# Nanobody variants against a Bacillus PqqD family protein

Target, a PqqD family protein from Bacillus: MLRILLNKDLLVYEENNEMILINMVKNKFYALDYMGTVIWKEIVREKNVKKIIEYICNEFNAEYQEVEDDILNFIFELKKAGVIKIA

Starting nanobody: EVQLVESGGGLVQPGGSLRLSCAASGFFFGASDMSWVRQAPGKGLEWVADINSHDGKTYYVDSVKGRFTISRDNAKKSLYLQMNSLRAEDTAVYYCARNSPIRTEGEPSFHRGQGTLVTVSS

Predicted complex (target, then binder):
């Protein structure tokens, strides 16, 4: 059971269904496209990875395995960027 | 694992047409913004066309507007490029590309296949 912890030093800017995340400690910027923004918002709302995958599968009528791989890869990139931690 | 396999390239006369296909697997195709990029002999990569996942909007480099049409079939996990009125300067290896949903500064963020060669010559 994976739990996601958000970085408290993160500044978020959203425009036109896309998002810029700023890690204020590292002084680095990260751009999320439309789908990256959708996934990020669900991560903020729901911190249980399995439930996030199920939500995306249902909302977009998509295959679980492919969504799972993409969500895990996206979470890995967020962790590498210091935007989230995994507990 | 992301896999992109391009096909449909070949030798064609100026003014002719080709339709490129890209078979995608290993990622959520319906949520991915997709692109065609090309590399002419001895040149760098050139962006050709984009298609958004969420609204289906398309964008083209000026040199191909009105001649090329990008499209996608999410059910078949496929990306297409219809190329009409081909010119010698369109000769290149064409790559299907998946754009990353998160980008960092200074790092190109896309996956591409091995490419398919299009040669426009008399």
């Amino acid at each position: 059971m994976l739990r996601i912890l958000l970085n408290k030093d993160l500044l978020v800017y959203e425009e036109n269904n896309e998002m810029i995340l700023i890690n204020m400690v590292k002084n680095k910027f990260y751009a999320l496209d439309y789908m990256g923004t959708v996934i990020w918002k669900e991560i903020v709302r729901e911190k249980n990875v399995k439930k996030i995958i199920e939500y995306i599968c249902n909302e977009f009528n998509a295959e679980y395995q492919e969504v799972e791989d993409d969500i895990l890869n996206f979470i890995f990139e967020l962790k590498k960027a210091g935007v989230i931690k995994i507990a | 694992e992301v896999q992109l396999v391009e096909s449909g390239g070949g030798l064609v006369q100026p003014g002719g047409s080709l339709r490129l296909s890209c078979a995608a697997s290993g990622f959520f195709f319906g949520a991915s913004d997709m692109s065609w990029v090309r590399q002419a002999p001895g040149k760098g990569l050139e962006w050709v066309a984009d298609i958004n996942s969420h609204d289906g909007k398309t964008y083209y480099v000026d040199s191909v507007k009105g001649r090329f049409t990008i499209s996608r079939d999410n059910a078949k996990k496929s990306l297409y490029l219809q190329m009409n009125s081909l010119r010698a300067e369109d000769t290149a290896v064409y790559y299907c590309a998946r754009n990353s949903p998160i980008r960092t500064e200074g790092e190109p963020s896309f996956h591409r296949g091995q490419g398919t060669l299009v040669t426009v010559s008399s």

The target site combines a strand running from Lys28 to Leu32, the loop residue Asp33, and neighbouring helices. These helices present both nonpolar side chains, including Met35, Phe60 and Phe74, and acidic ones, including Glu66, Asp70 and Glu77. Numbering is sequential along each chain and follows no antibody scheme.

Each trial mutates the parent sequence, meaning the best nanobody so far. All structures and binding effects are computed, and would need confirming by experiment.

## Trial 1: Pro101 to His

Pro101 to His, in CDR3, is predicted to strengthen binding greatly. The starting nanobody has no reliable placement, whereas His101 makes a backbone-to-backbone hydrogen bond with target Asp33 and further bonds to Asp33 and Asp70. It also rests against target Met35, Gly36 and Phe74. A ring that both packs and hydrogen-bonds plausibly suits this mixed surface. The variant becomes the parent sequence.

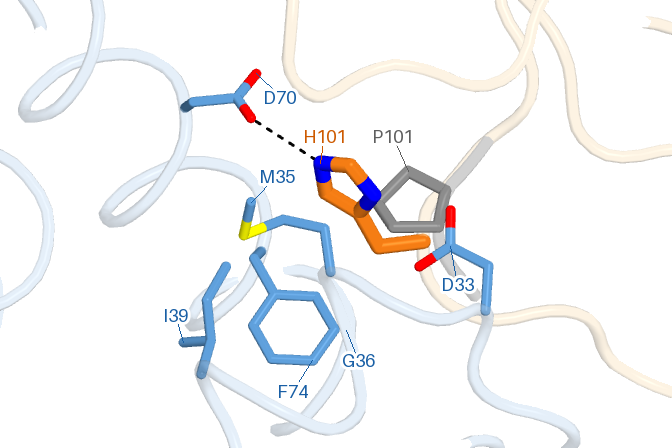
Pro101 to His near target Asp33, Met35, Asp70 and Phe74, with the old side chain gray, the new orange and target residues blue. Only one of the repeated predictions is pictured each time, with dashes for its possible hydrogen bonds; the discussion ignores those that don't recur across predictions.

## Trial 2: His101 to Leu

His101 to Leu is predicted to be harmful. Leucine keeps the backbone bond to target Asp33 and packs against Met35 and Phe74, but loses histidine's other hydrogen bonds. A new backbone bond from binder Phe28 to target Asp70 apparently cannot compensate, and His101 stays.

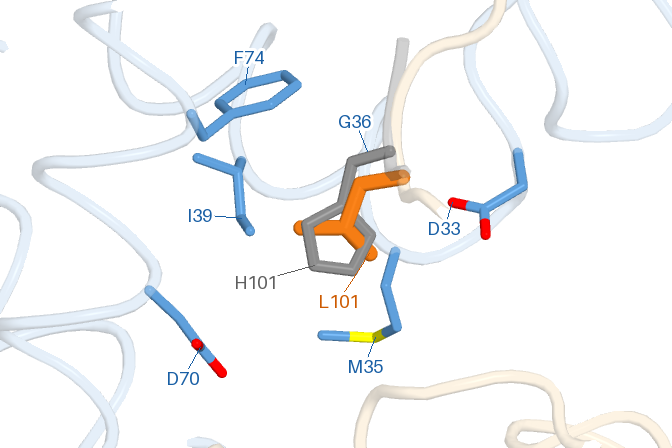
His101 to Leu beside target Asp33, Met35, Asp70 and Phe74.

## Trial 3: Arg103 to Lys

Arg103 to Lys, in CDR3, is predicted to be harmless but brings no gain. Either residue pairs its backbone with that of target Ala31, a bond that needs no particular side chain. Arginine is retained.

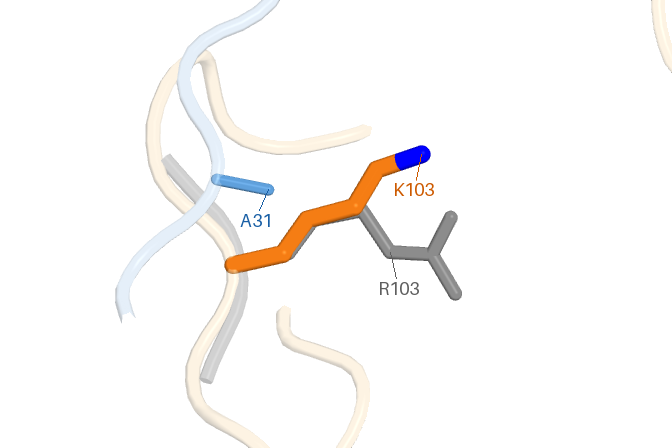
Arg103 to Lys beside target Ala31.

## Trial 4: Phe28 to Arg and Arg103 to Lys

Combining Phe28 to Arg with Arg103 to Lys scores far below the parent sequence, and no dependable complex emerges. Since Lys103 is tolerated alone, suspicion falls on position 28 in CDR1. Its phenyl ring lies against target Phe60, Ala62, Val67 and Asp70, a mostly nonpolar patch where burying a charge is probably costly.

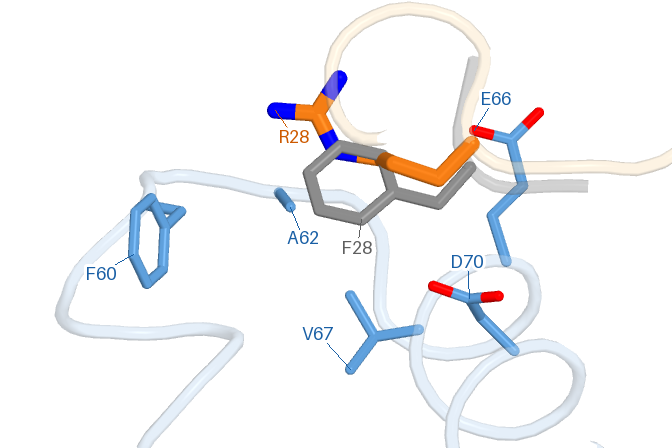
Phe28 to Arg near target Phe60, Ala62, Val67 and Asp70.

## Trial 5: Ser100 to Asp and Ile102 to Thr

Ser100 to Asp and Ile102 to Thr, both in CDR3, are expected to reduce affinity sharply, leaving the binding mode uncertain. In the parent sequence, Ser100 grazes target Asp33, while Ile102 sits among target Tyr30, Leu32, Phe74 and Glu77. Repulsion between aspartates, lost hydrophobic packing, or both could be responsible.

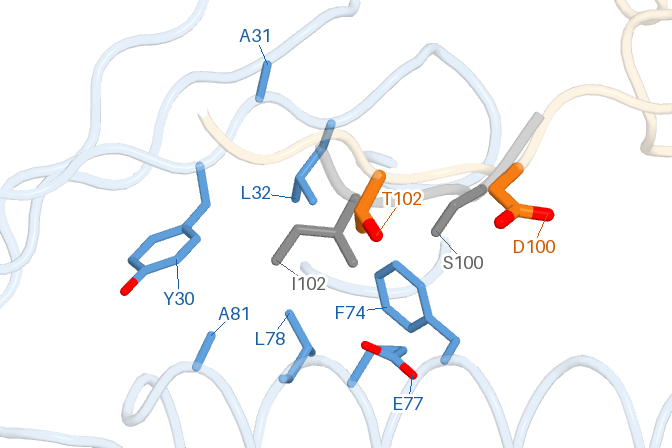
Ile102 to Thr and Ser100 to Asp, with target Tyr30, Leu32, Phe74 and Glu77.

## Trial 6: Ile102 to Tyr

With Ile102 to Tyr, the nanobody is predicted to bind more weakly. Tyrosine still meets target Tyr30, Phe74 and Glu77, and adds a hydrogen bond to Glu77, but loses Leu32. The new bond may not repay the cost of bringing a hydroxyl into a largely hydrophobic pocket.

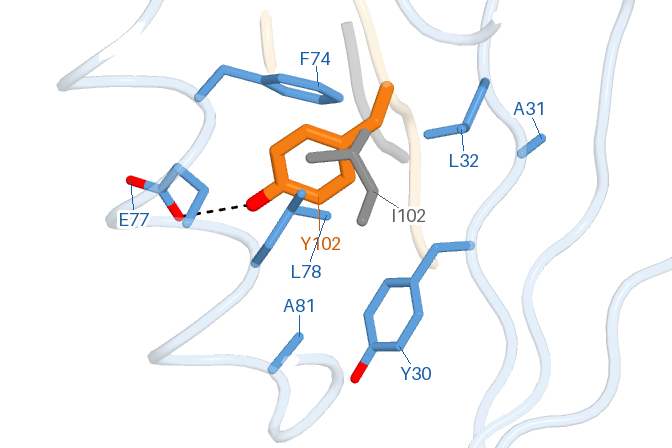
Ile102 to Tyr among target Tyr30, Leu32, Phe74 and Glu77.

## Trial 7: Phe28 to Tyr and Arg98 to Tyr

Phe28 to Tyr with Arg98 to Tyr is predicted to be very harmful, and the variant cannot be placed reliably. The pair adds a hydroxyl to the ring facing target Phe60 and removes the salt bridge from CDR3 Arg98 to target Asp70. Their effects cannot be separated here.

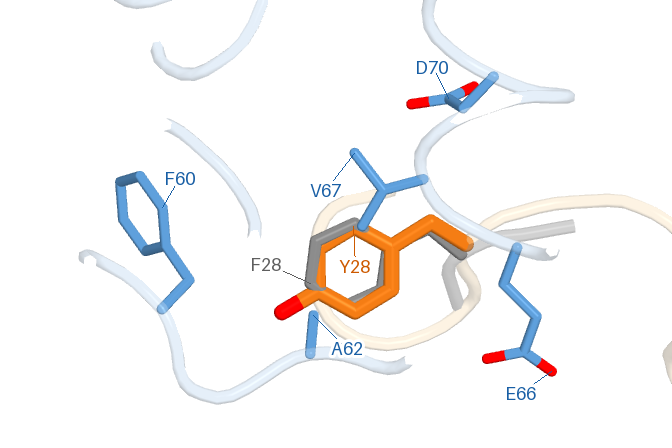
Phe28 to Tyr near target Phe60, Val67 and Asp70.

## Trial 8: Asp33 to Gly and Ser100 to Ile

Mutating binder Asp33 to Gly, in CDR1, and Ser100 to Ile is predicted to weaken binding severely, with no clear bound arrangement. Both original residues lie near the target's own Asp33, and removing a like charge should help, so the contacts do not explain the loss.

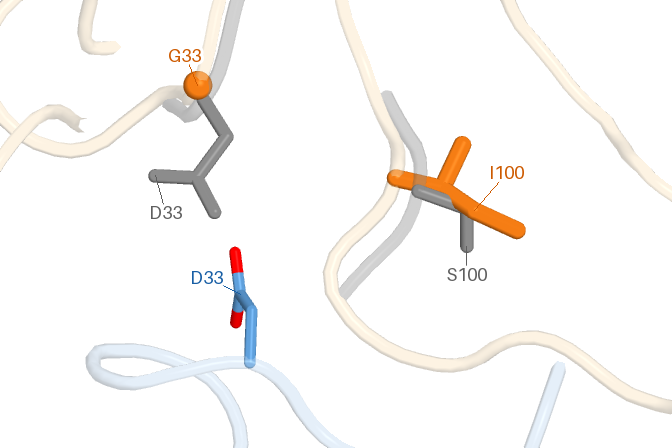
Binder Asp33 to Gly and Ser100 to Ile around target Asp33.

## Trial 9: Ala31 to Gly and Thr104 to Leu

Ala31 to Gly in CDR1, with Thr104 to Leu in CDR3, scores far above the parent sequence. Gly31 largely gives up alanine's contact with target Met35, while Leu104 keeps target Tyr30 and also reaches Lys28. Binder Glu105 gains a backbone pairing with target Phe29. At target Asp70, binder Phe28 trades packing for a backbone hydrogen bond, and His101 loses its bond. A closer fit along the target strand may explain the gain, although neither mutation is tested alone. Both are carried forward.

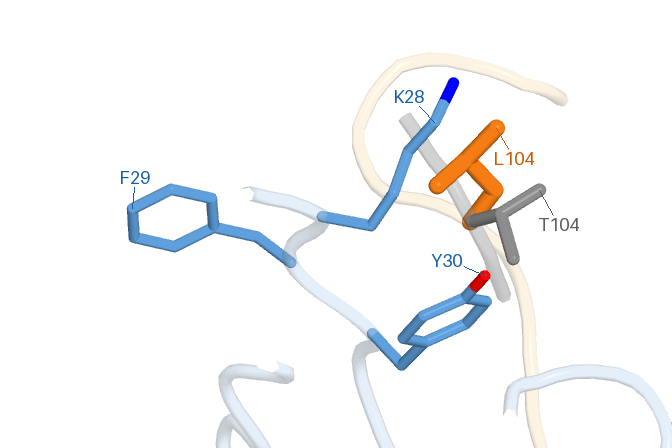
Thr104 to Leu against target Lys28, Phe29 and Tyr30.

## Trial 10: Phe28 to Met and Leu104 to Tyr

Phe28 to Met plus Leu104 to Tyr is expected to reduce affinity. Methionine keeps target Ala62 and the backbone bond to Asp70, but leaves Phe60 and Val67 for Met35 and Ile56. Tyr104 holds target Tyr30 and loses Lys28. Either side chain may match its surface less well.

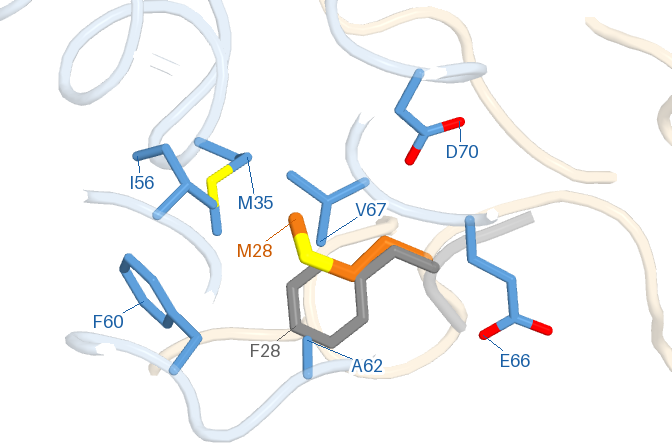
Phe28 to Met among target Met35, Ile56, Phe60, Ala62 and Val67.

## Trial 11: Ile102 to Phe

Ile102 to Phe scores about level with the parent sequence, which stays unchanged. The ring keeps isoleucine's contacts and extends to target Leu78, Ala81 and Val83, without evident benefit. Its tolerance suggests that tyrosine's difficulty is the hydroxyl.

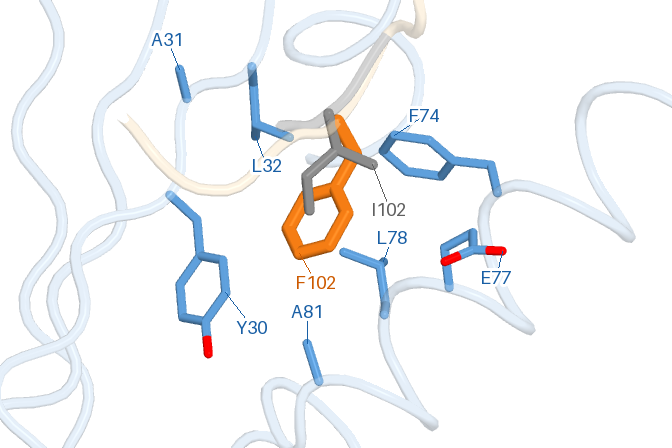
Ile102 to Phe among target Tyr30, Leu32, Phe74, Leu78 and Ala81.

## Trial 12: Gly31 to Arg and Ile102 to Asn

Gly31 to Arg and Ile102 to Asn are predicted to weaken binding greatly, and yield no trustworthy complex. Arginine may crowd target Met35, which glycine only brushes, while asparagine offers a polar amide to the pocket lined by target Leu32 and Phe74.

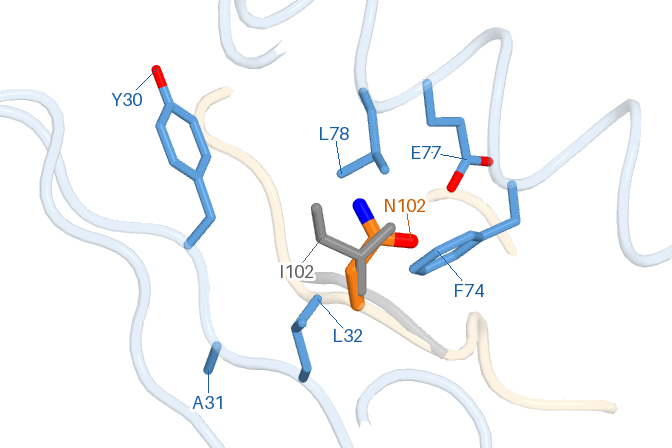
Ile102 to Asn near target Tyr30, Leu32 and Phe74.

## Trial 13: Ile102 to Phe and Glu105 to Val

With Ile102 to Phe and Glu105 to Val in CDR3, the nanobody is predicted to bind more tightly. Phe102 again reaches target Leu78, Ala81 and Val83. Val105 preserves glutamate's backbone bond and packing with target Phe29, and adds Tyr30 and Ala31. Because Phe102 alone is neutral, the gain probably depends on valine, whose branched, nonpolar side chain suits strand pairing. Both enter the parent sequence.

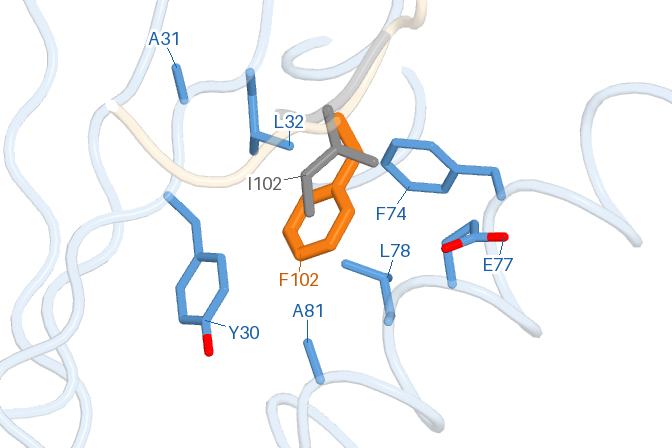
Ile102 to Phe beside target Leu32, Phe74, Leu78 and Ala81.

## Trial 14: Ser100 to Arg and His101 to Pro

Ser100 to Arg with His101 to Pro is predicted to be strongly harmful. Arg100, like serine, only skims target Asp33. Pro101 retains the backbone bond to target Asp33 and contact with Phe74, but loses the other Asp33 bond and the packing against Asp33, Met35 and Gly36. Binder Val105 also loses target Ala31. Earlier trials point to proline, though arginine may contribute.

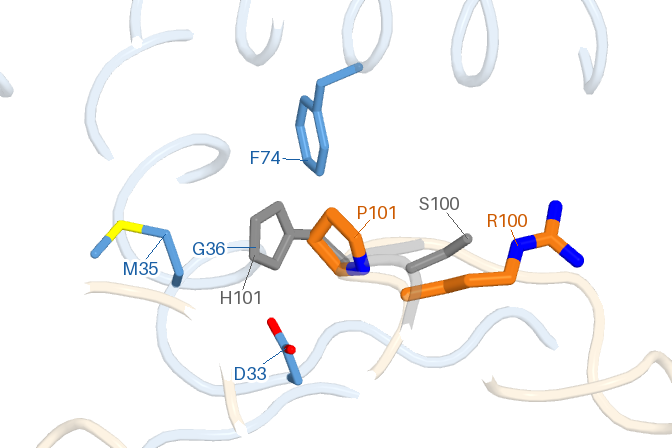
His101 to Pro and Ser100 to Arg near target Asp33, Met35, Gly36 and Phe74.

## Trial 15: Gly26 to Lys

Gly26 to Lys, in CDR1, is expected to leave affinity about unchanged and is not adopted. Glycine lies at the fringe of target Glu66, Asp69 and Asp70, yet lysine makes no lasting contact, perhaps remaining in solvent.

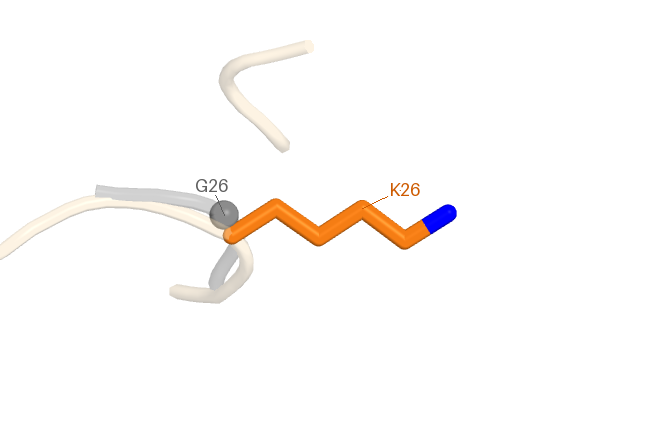
Gly26 to Lys, with no target residue close enough to draw.

## Trial 16: Phe27 to Met and Asp33 to Tyr

The CDR1 pair Phe27 to Met and Asp33 to Tyr scores below the parent sequence. Tyrosine removes a like charge near target Glu18 and Asp33 but makes little contact, and Met27 loses a glancing touch with target Asp70. Binder Phe28 gains target Glu66 but loses its bond to Asp70, while binder His101 regains its own. These mixed changes identify no clear cause.

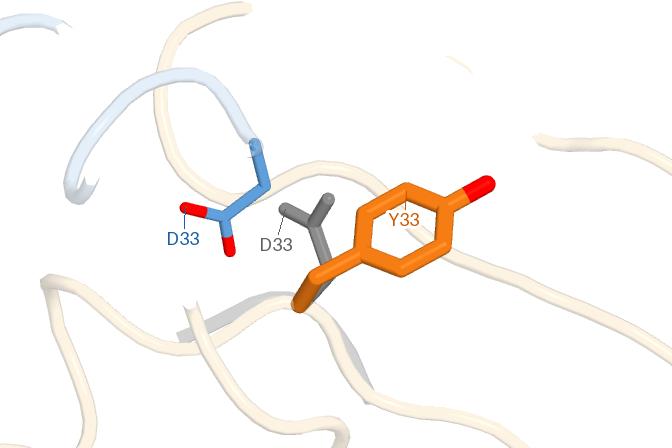
Binder Asp33 to Tyr beside target Asp33.

## Trial 17: Gly31 to Ile and His54 to Tyr

Gly31 to Ile, with His54 to Tyr in CDR2, is expected to reduce affinity substantially. Either ring at position 54 rests on target Tyr34. Ile31 packs against target Met35 and Phe60, while binder Phe28 exchanges target Met35 for Glu66. Bulk at position 31 may displace Phe28, but Tyr54 could share the blame.

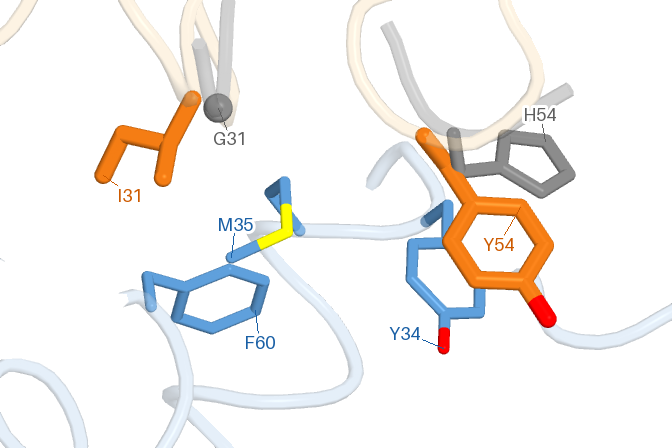
Gly31 to Ile and His54 to Tyr near target Tyr34, Met35 and Phe60.

## Trial 18: His54 to Thr and Phe102 to Leu

The variant with His54 to Thr and Phe102 to Leu is predicted to bind much more weakly. Thr54 still meets target Tyr34, Leu102 falls short of target Ala81 and Val83, and binder Val105 loses target Ala31. Isoleucine at 102 matches phenylalanine without that reach, so leucine's shape or the lost ring at 54 may matter more.

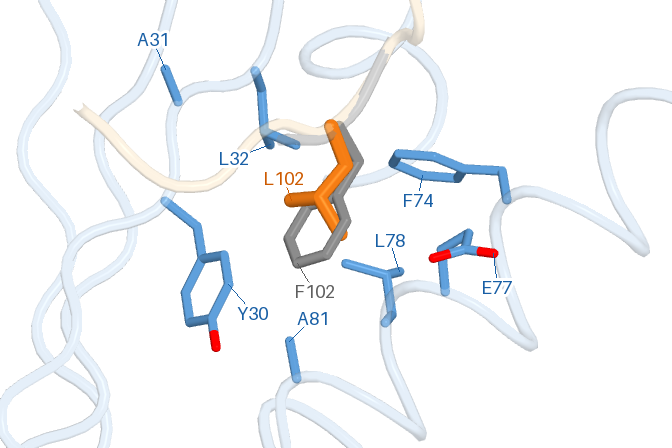
Phe102 to Leu among target Tyr30, Leu32, Phe74, Leu78 and Ala81.

## The resulting nanobody

The best design comes from trial 13 and scores far above the start. It carries Ala31 to Gly, Pro101 to His, Ile102 to Phe, Thr104 to Leu and Glu105 to Val, and its interface is predicted with confidence.

Final sequence: EVQLVESGGGLVQPGGSLRLSCAASGFFFGGSDMSWVRQAPGKGLEWVADINSHDGKTYYVDSVKGRFTISRDNAKKSLYLQMNSLRAEDTAVYYCARNSHFRLVGEPSFHRGQGTLVTVSS

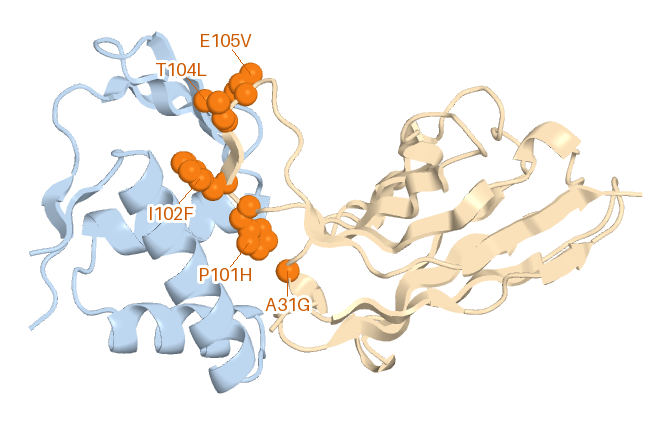
The final complex, with the target pale blue, the binder pale orange and side chains that differ from the start as orange spheres.

## What this target wants

The predictions favor a CDR3 whose backbone, at positions 101, 103 and 105, pairs with target Asp33, Ala31 and Phe29. Along it, they prefer histidine at 101 for combined packing and hydrogen bonding, and phenylalanine or isoleucine at 102 for the hydrophobic pocket. Arginine or lysine serves at 103, with nonpolar leucine and valine at 104 and 105.

Elsewhere, the favored binder sets Phe28 against the patch around target Phe60, keeps position 31 small, and rests His54 on target Tyr34. Salt bridges join binder Arg98 to target Asp70, and framework Lys77 to target Glu63 and Glu66.

The predictions disfavor proline or leucine at 101 and tyrosine at 102. On the weaker evidence of paired mutations, they also argue against small polar residues at 102, bulk at 31, and replacing binder Phe28, Asp33, His54, Arg98 or Ser100.